The target is a DUF4240 domain-containing protein from Pseudomonadota, possibly one domain of a longer chain.

Target sequence: MRKDKITIEDIDTFDDYKMEYVWERTKLDMESRDGWLYLGADASNPSFAKLGLTMGDLISRSYSSGNPNYYLFCAFKCRHDISLNELKIVENNILNRLEDLYRYSDGSTKRMRFYESRILSECFCDVNFIGFFQDLHYEIYENYRSYFVISGMDDGFGGTNGEFVDCLFSSTLSDPHFYRKMIIQY

Its binding site combines helices, strands and loops, with aromatic and aliphatic side chains lying among polar groups. The starting design is a 66-residue minibinder that meets this surface mainly through its N-terminal loop and first helix.

Starting binder: LNRHGRLNPDEATIASAAFALELTKILFKQAGRSTKYAEEAISRLTKAKTAREARRIVREFLRQVQ

Modelled complex:
């Protein structure tokens, strides 16, 4: 007889152990009631990007019932003391800036419109996703850093070398630091 | 990175390839297929230094999953 609580040795694989440990930390951040400005991706369309805002459950924003290929690539952490109304203004300004940066050669925007209403959405088509990720971060860092949590890279001497807007990367990414290095500002 | 985090052409190619394989990994997982080769390729891409190396890694991946 022996029916004990699950231990590290009861986990079938080492990957499951590492995943459980990483998942618990990620789960706490995703259940946070802080504000998040998130960047979504479509696994079936590498040229798609979506910008979104939430003041709560990041987990519920990490999937879409209408698009099973949708997932959150990352989420930038807003400061605790910033109101939803302030964040909506910031998001709108960032969307307007990205709309201006992402255009076809004829000048028309890559920011998608809803079919029926023709209202501009939070979605972009035909973009280079990595470039969009970097441009989004750069806009936040340069023009809206006071609304976000800023993190520094450890220089190994108790100080920092380089800054970036604090963000949570999708747990599906094999190496989130590979992408984080792309946004560090020195 | 240079110029406030901008990628040179080799870095941009490597990053785009790594991202594309992350997406492929998700699609394989949804289809119930092994993600082993995608994960191995991503690991090699994150250590790559040139666009030529990145293209070779992707071609090898595509042959492995045929």
């Amino acid at each position: 007889m022996r029916k004990d609580k699950i231990t590290i040795e009861d986990i079938d694989t080492f990957d499951d152990y590492k995943m459980e440990y990483v998942w618990e930390r990620t789960k706490l951040d995703m259940e946070s009631r802080d504000g998040w400005l998130y960047l979504g991706a479509d696994a079936s369309n590498p040229s798609f990007a979506k910008l979104g805002l939430t003041m709560g459950d990041l987990i519920s924003r990490s999937y879409s019932s209408g698009n099973p290929n949708y997932y959150l690539f990352c989420a930038f952490k807003c400061r605790h003391d910033i109101s939803l109304n302030e964040l909506k203004i910031v998001e709108n300004n960032i969307l307007n800036r990205l709309e201006d940066l992402y255009r076809y050669s004829d000048g028309s925007t890559k920011r998608m419109r809803f079919y029926e209403s023709r209202i501009l959405s939070e979605c972009f088509c035909d973009v280079n996703f990595i470039g969009f990720f970097q441009d989004l971060h750069y806009e936040i860092y340069e023009n809206y850093r006071s609304y976000f949590v800023i993190s520094g890279m450890d220089d190994g001497f108790g100080g920092t070398n380089g800054e970036f807007v604090d963000c949570l990367f999708s747990s599906t990414l094999s190496d989130p630091h590979f992408y984080r290095k792309m946004i560090i500002q020195y | 990175l240079n110029r406030h985090g901008r990628l040179n052409p080799d870095e941009a190619t490597i990053a785009s390839a790594a991202f594309a394989l992350e997406l492929t990994k998700i699609l394989f997982k949804q289809a119930g297929r092994s993600t082993k080769y995608a994960e191995e390729a991503i690991s090699r891409l994150t250590k790559a230094k040139t666009a030529r190396e990145a293209r070779r890694i992707v071609r090898e991946f595509l042959r492995q999953v045929q």

Every structure here is computed, as is every verdict on whether a swap helps or harms binding; nothing is measured. Each variant is built on and compared with the template, the best design so far.

## Ser16 to Asn

Binder Ser16, in the first helix, only grazes target Asn128 and Ile130. What happens when it becomes Asn?

The result is a predicted gain. Asn16 hydrogen bonds to target Asn128, probably because its amide reaches a partner that the shorter hydroxyl cannot. This variant becomes the template.

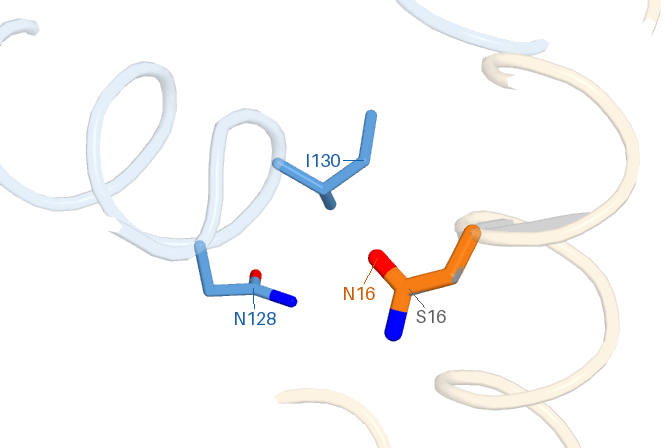
Ser16 to Asn beside target Asn128 and Ile130, with the old side chain gray, the new one orange and target residues blue. Dashes in these pictures mark polar contacts in a single prediction; a bond that most other predictions lack is treated as absent in the text.

## Gly5 to Asn

In the binder's loop, Gly5 makes a backbone hydrogen bond to target Gln134. Does swapping it for Asn matter?

Predicted affinity is about the same, and the template stays. Asn5 keeps that bond, packs against target Met182 and Ile183, and hydrogen bonds to Gln185 and the Ile184 backbone. The cost of shedding water and losing glycine's backbone freedom may offset these additions.

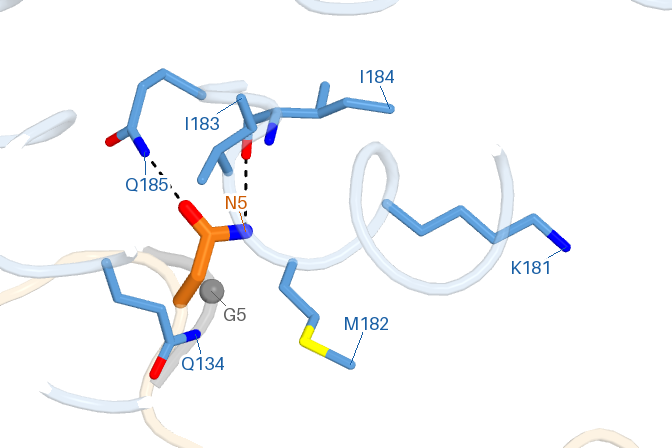
Gly5 to Asn with target Gln134 and Lys181 through Gln185.

## Positions 2, 6 and 25

This variant combines Asn2 to Ser, Arg6 to Tyr and Lys25 to Tyr. Binder Asn2 brushes target Tyr138 and Gln185, Arg6 has no lasting partner, and Lys25 hydrogen bonds to target Ser174 and the Thr172 backbone. How does the trio fare?

It brings a large predicted loss, with no reliable placement of the binder, and is dropped. Losing the lysine's bonds is a plausible cause, but the swaps cannot be separated.

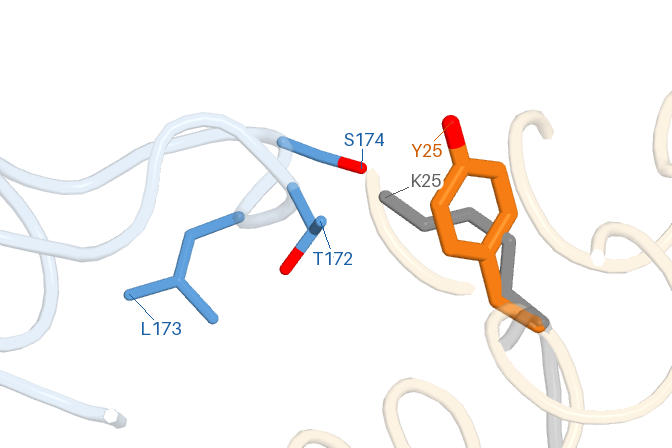
Lys25 to Tyr near target Thr172, Leu173 and Ser174, with the variant overlaid on the template's pose.

## Asn16 to Leu

Binder Asn16 hydrogen bonds to target Asn128. What does Leu, similar in size but nonpolar, do here?

Predicted affinity is lower, so Asn stays. Leu16 packs against target Asn128 and Ile130, which apparently does not repay the missing hydrogen bond.

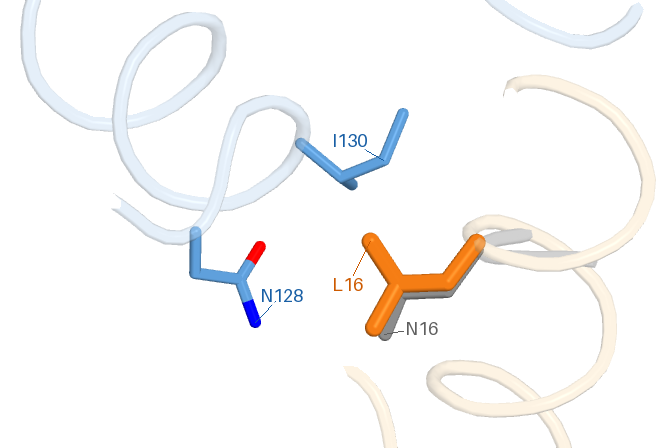
Asn16 to Leu beside target Asn128 and Ile130.

## Asn16 to Gln

Swapping binder Asn16 to Gln puts the amide that bonds to target Asn128 on a longer stalk. Does length matter?

The swap is predicted to destabilize the complex and is discarded. Gln16 merely skims target Asn128. Together, Ser, Leu and Gln suggest that this position needs a polar group at just the right distance.

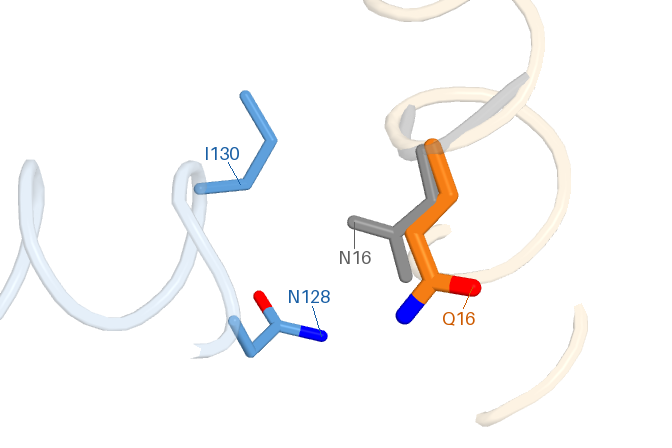
Asn16 to Gln beside target Asn128 and Ile130.

## Positions 1, 3 and 22

Here the swaps are Leu1 to Ile, Arg3 to Glu and Glu22 to Gly. Binder Leu1 grazes target Tyr138, while Arg3 packs on that ring and forms a salt bridge with target Asp135. Binder Glu22 lies against target Leu173 and hydrogen bonds to the Ser174 backbone. What follows?

Predicted affinity is far lower, no dependable pose emerges, and the template stands. Glu3 could repel target Asp135, and Gly22 removes a contacting side chain and may loosen the helix. Either or both could be responsible.

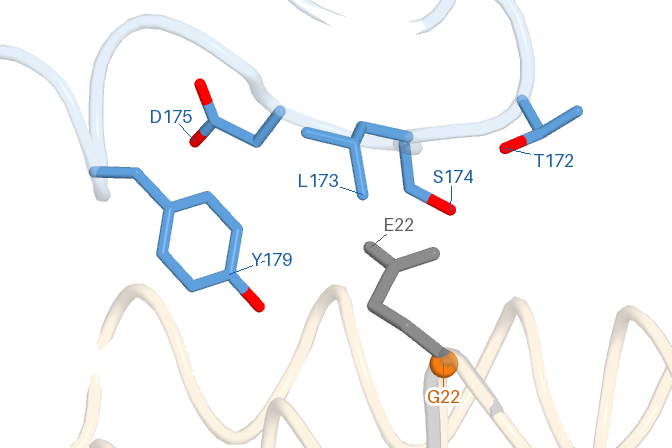
Glu22 to Gly near target Leu173, Ser174 and Tyr179, with the variant superposed on the template's pose.

## Positions 3, 18 and 46

This variant carries Arg3 to His, Ala18 to Leu and Thr46 to Val. Binder Arg3 contacts target Asp135 and Tyr138, while Ala18 and the second helix's Thr46 both rest on target Phe178. How does the complex respond?

There is a large predicted loss, with the binder's position left uncertain, and none of the swaps is kept. Leu18 may crowd target Phe178 and His3 may forfeit the salt bridge, though neither is tested alone.

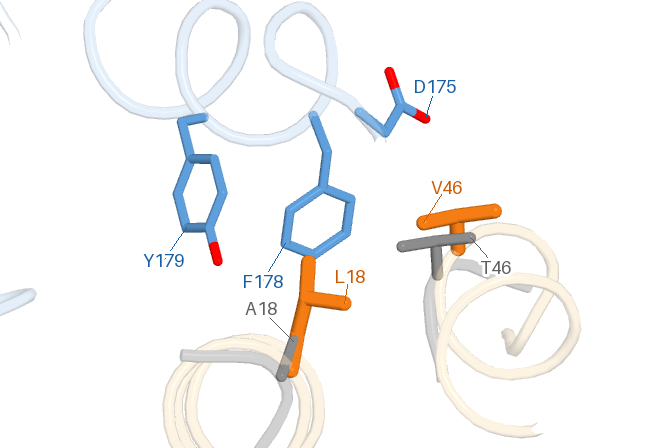
Ala18 to Leu and Thr46 to Val near target Asp175, Phe178 and Tyr179.

## Ala15 to Val

Binder Ala15 nestles against target Ile130, Phe178 and Met182. What do the two extra carbons of Val do?

They are predicted to destabilize the complex greatly, so Ala remains. Val15 touches the same residues, but binder Gly5 loses its bond to target Gln134. The space probably fits little more than a methyl group, so a branched side chain shifts the binder.

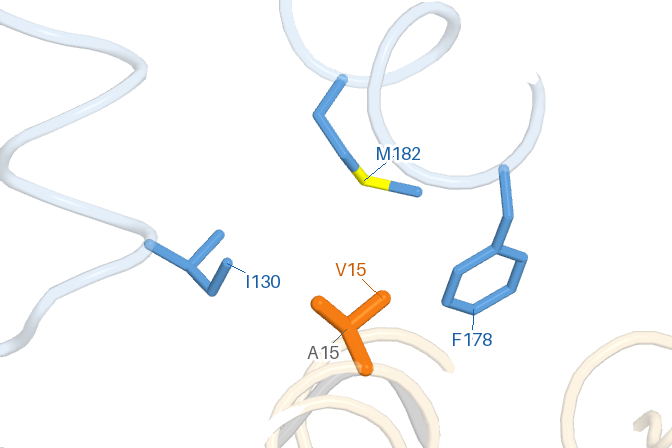
Ala15 to Val among target Ile130, Phe178 and Met182, with the old binder overlaid on the new pose.

## Phe19 to Leu

Binder Phe19 packs against target Pro46, Phe73, Phe129 and Ile130, and its backbone hydrogen bonds to target Tyr179. How does Leu compare?

Predicted affinity falls steeply, and Phe is retained. Leu19 loses target Pro46 and the Tyr179 bond, and binder Asn16 lets go of target Asn128. A broad, flat ring likely fills this aromatic pocket in a way that Leu cannot.

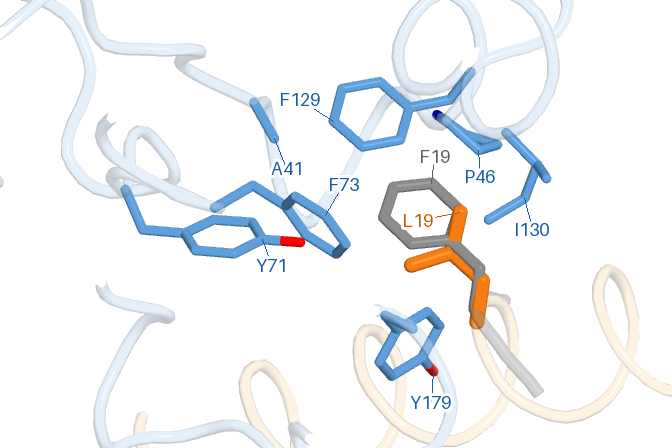
Phe19 to Leu with target Pro46, Phe73, Phe129, Ile130 and Tyr179.

## Ala18 to Asp

The methyl group of binder Ala18 rests on target Phe178. What if Asp takes its place?

The predicted loss is large, no trustworthy pose is found, and the swap is rejected. A carboxylate pressed against an aromatic ring would probably give up water without gaining a compensating partner.

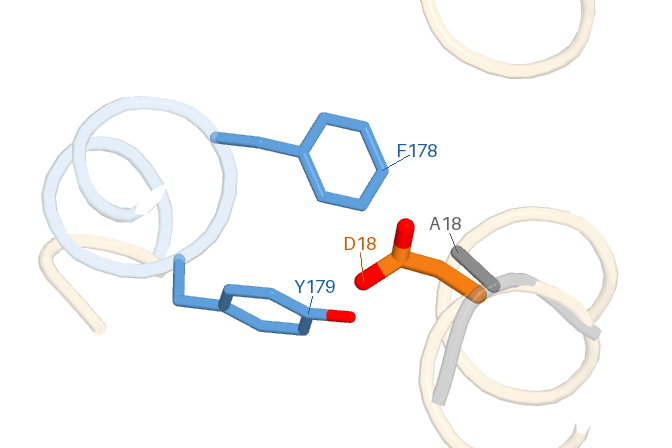
Ala18 to Asp near target Phe178 and Tyr179, with the variant placed on the template's pose.

## Leu7 to Lys

In the template's loop, Leu7 only brushes target Ile130 and Gln134. What does a swap to Lys change?

Predicted affinity is much lower, so Leu stays. Lys7 finds no stable partner, binder Gly5 loses its bond to target Gln134, and binder Ala15 loses target Ile130. Leucine's own light contacts hardly explain this; it may help hold the loop in shape.

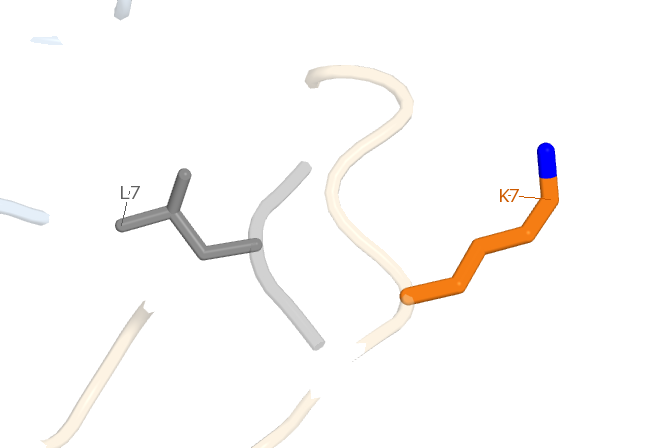
Leu7 to Lys, with the old binder overlaid on the new pose and no target residue near enough to draw.

## Positions 18, 19 and 23

This variant joins Ala18 to Ser, Phe19 to Tyr and Leu23 to Arg. Binder Ala18 touches target Phe178, Phe19 fills the aromatic pocket, and Leu23 packs against target Ala43, Pro46 and Tyr71. What is the effect of three more polar side chains?

The combination gives a predicted loss and is set aside. Ser18 hydrogen bonds to target Tyr179 and Arg23 to the target's Ala43 backbone. However, Tyr19 lacks the contact with target Pro46, Arg23 lacks Tyr71, and binder Gly5 and Ala15 lose target Gln134 and Phe178, respectively. The new bonds may come at the expense of fit, with no single swap clearly responsible.

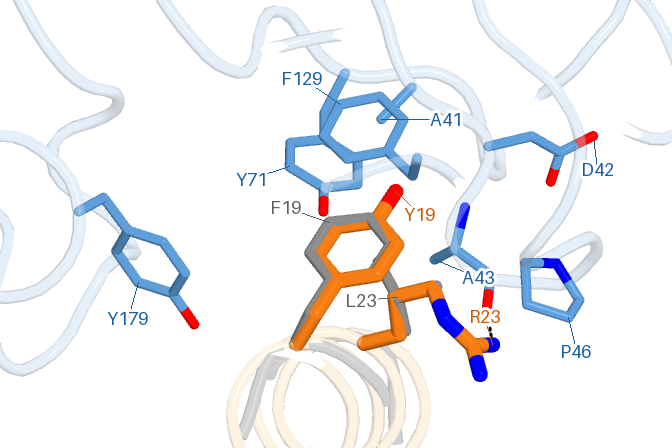
Phe19 to Tyr and Leu23 to Arg near target Ala43, Pro46, Tyr71, Phe129 and Tyr179.

## Gln30 to Leu

Binder Gln30 hydrogen bonds to the backbone of target Pro68. How does Leu do there?

It is predicted to destabilize the complex, and Gln is kept. Leu30 makes only glancing contact with target Pro68 and Asn69, suggesting that this loop offers a polar partner but little surface for packing.

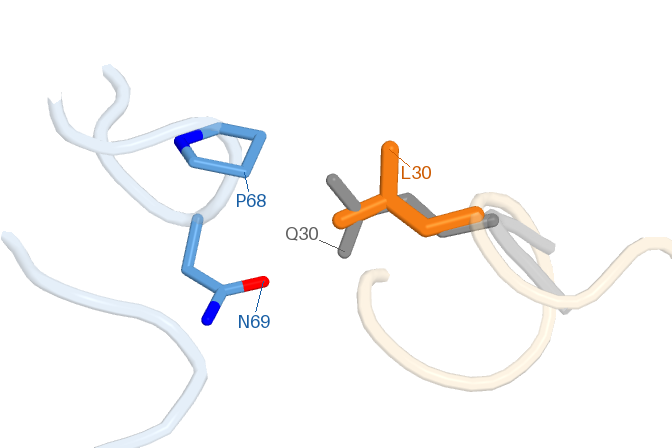
Gln30 to Leu beside target Pro68 and Asn69.

## Leu23 to Asn

Binder Leu23 lies against target Ala43, Pro46 and Tyr71. What comes of swapping it for Asn?

Predicted affinity is higher, making this the new template. Asn23 still packs on target Ala43 and now hydrogen bonds to Tyr71, while binder His4 gains contact with target Tyr138. A compact amide seems to suit the tyrosine's hydroxyl well enough to outweigh the lost packing.

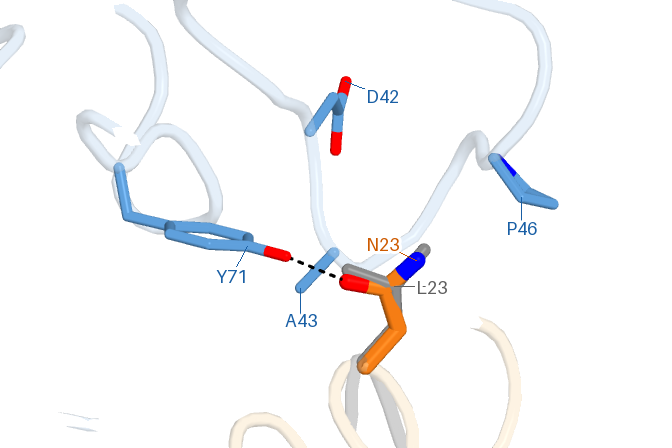
Leu23 to Asn with target Asp42, Ala43, Pro46 and Tyr71.

## Gly5 to Asn alongside Asn23

Binder Gly5 still bonds through its backbone to target Gln134. What does Asn do here on the new template?

Predicted affinity is essentially unchanged, and the swap is not adopted. Asn5 keeps that bond and adds others to the backbones of target Met182 and Ile184, while binder His4 bonds to target Asp135. The extra contacts again appear only to cover their cost.

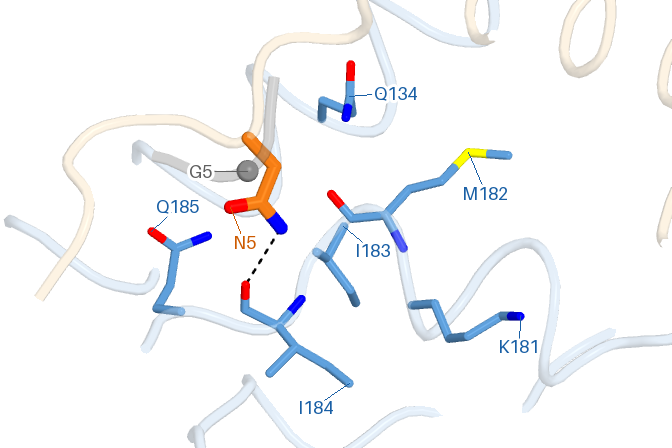
Gly5 to Asn beside target Gln134, Met182, Ile183 and Ile184.

## Positions 5, 18 and 26

Now Gly5 to Asn comes with Ala18 to Val and Ile26 to Phe. Binder Gly5 bonds to target Gln134, Ala18 rests on target Phe178, and Ile26 packs against target Ala43 and Tyr71. Where does this leave the design?

It shows no clear predicted gain or loss, so the template stays. Asn5 engages target Met182 through Gln185, Val18 keeps Phe178, and Phe26 adds target Asn69. Target Tyr179 loses its bond to the binder's Phe19 backbone and gains one to Glu22. The swaps may each be neutral or may cancel.

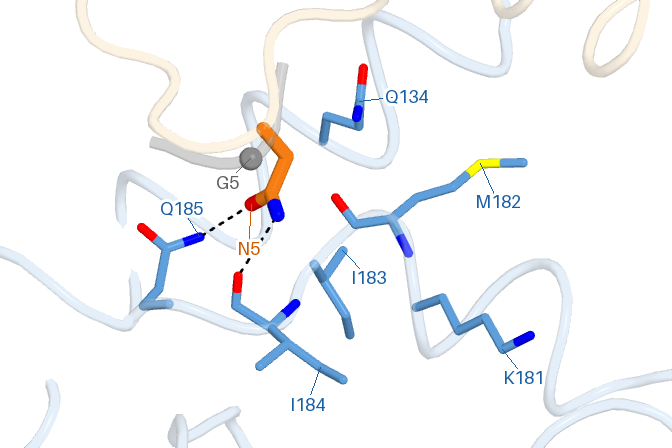
Gly5 to Asn with target Gln134 and Lys181 through Gln185.

## Positions 5, 22 and 26

This variant combines Gly5 to Asn, Glu22 to Asp and Ile26 to Phe. Binder Gly5 contacts target Gln134, Glu22 contacts target Leu173 and Ser174, and Ile26 contacts target Ala43 and Tyr71. How does this set compare?

It is predicted to stabilize the complex, and all three swaps enter the template. Asp22 keeps the old contacts and adds a hydrogen bond to target Tyr179, as does the binder's Ala18 backbone. Phe26 extends to target Asn69 and Thr172, and Asn5 again engages target Met182 through Gln185. The shorter acid may let the helix sit closer, but the previous variant also differs at position 18, so the credit belongs to the set.

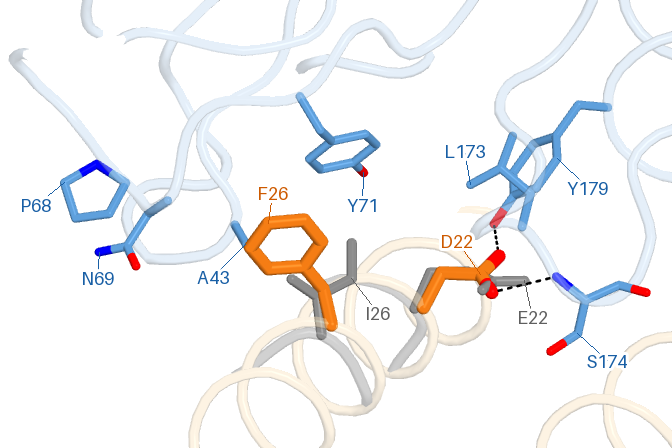
Ile26 to Phe and Glu22 to Asp near target Ala43, Asn69, Tyr71, Leu173, Ser174 and Tyr179.

## Phe19 to Tyr

Binder Phe19 now packs against target Ala41, Pro46, Phe73, Phe129 and Ile130, with its backbone bonded to Tyr179. What does the hydroxyl of Tyr change?

Predicted affinity holds roughly level, and Phe stays. Tyr19 keeps these contacts except target Ala41, and binder Asn5 loses its bond to the target's Met182 backbone. The ring seems to be what counts, with the hydroxyl tolerated but unrewarded.

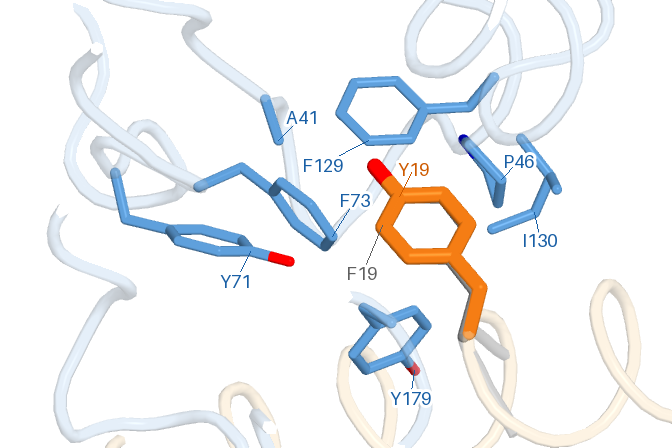
Phe19 to Tyr with target Ala41, Pro46, Phe73, Phe129, Ile130 and Tyr179.

The best design overall carries Gly5 to Asn, Ser16 to Asn, Glu22 to Asp, Leu23 to Asn and Ile26 to Phe. Its predicted affinity is far higher than that of the starting design, and its interface is modelled with confidence.

Final binder: LNRHNRLNPDEATIANAAFALDNTKFLFKQAGRSTKYAEEAISRLTKAKTAREARRIVREFLRQVQ

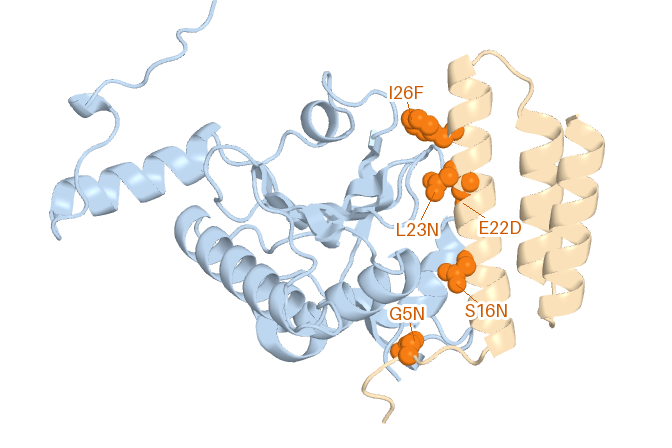
The whole final complex, with the target pale blue, the binder pale orange and side chains that differ from the start as orange spheres.

The predictions favor a helix with a closely fitted nonpolar center: an aromatic ring at binder position 19 against target Phe73, Phe129 and Ile130, Ala at 15, and a small, uncharged residue at 18 against target Phe178. Around it they favor well-placed polar groups: Asn16 for target Asn128, Asn23 for target Tyr71, and Gln30 for the target's Pro68 backbone. Binder Asp22 and Phe26 are supported only in combination with Asn5, which is neutral alone. Keeping binder Arg3 and Lys25 looks prudent, though neither is changed in isolation.

The predictions argue against added bulk at binder position 15, a negative charge at 18, loss of the ring at 19, Lys at 7, Gln at 16, and Leu in place of the amides at 16 and 30. On this target, they reward side chains of matching size and polarity more than extra contacts alone.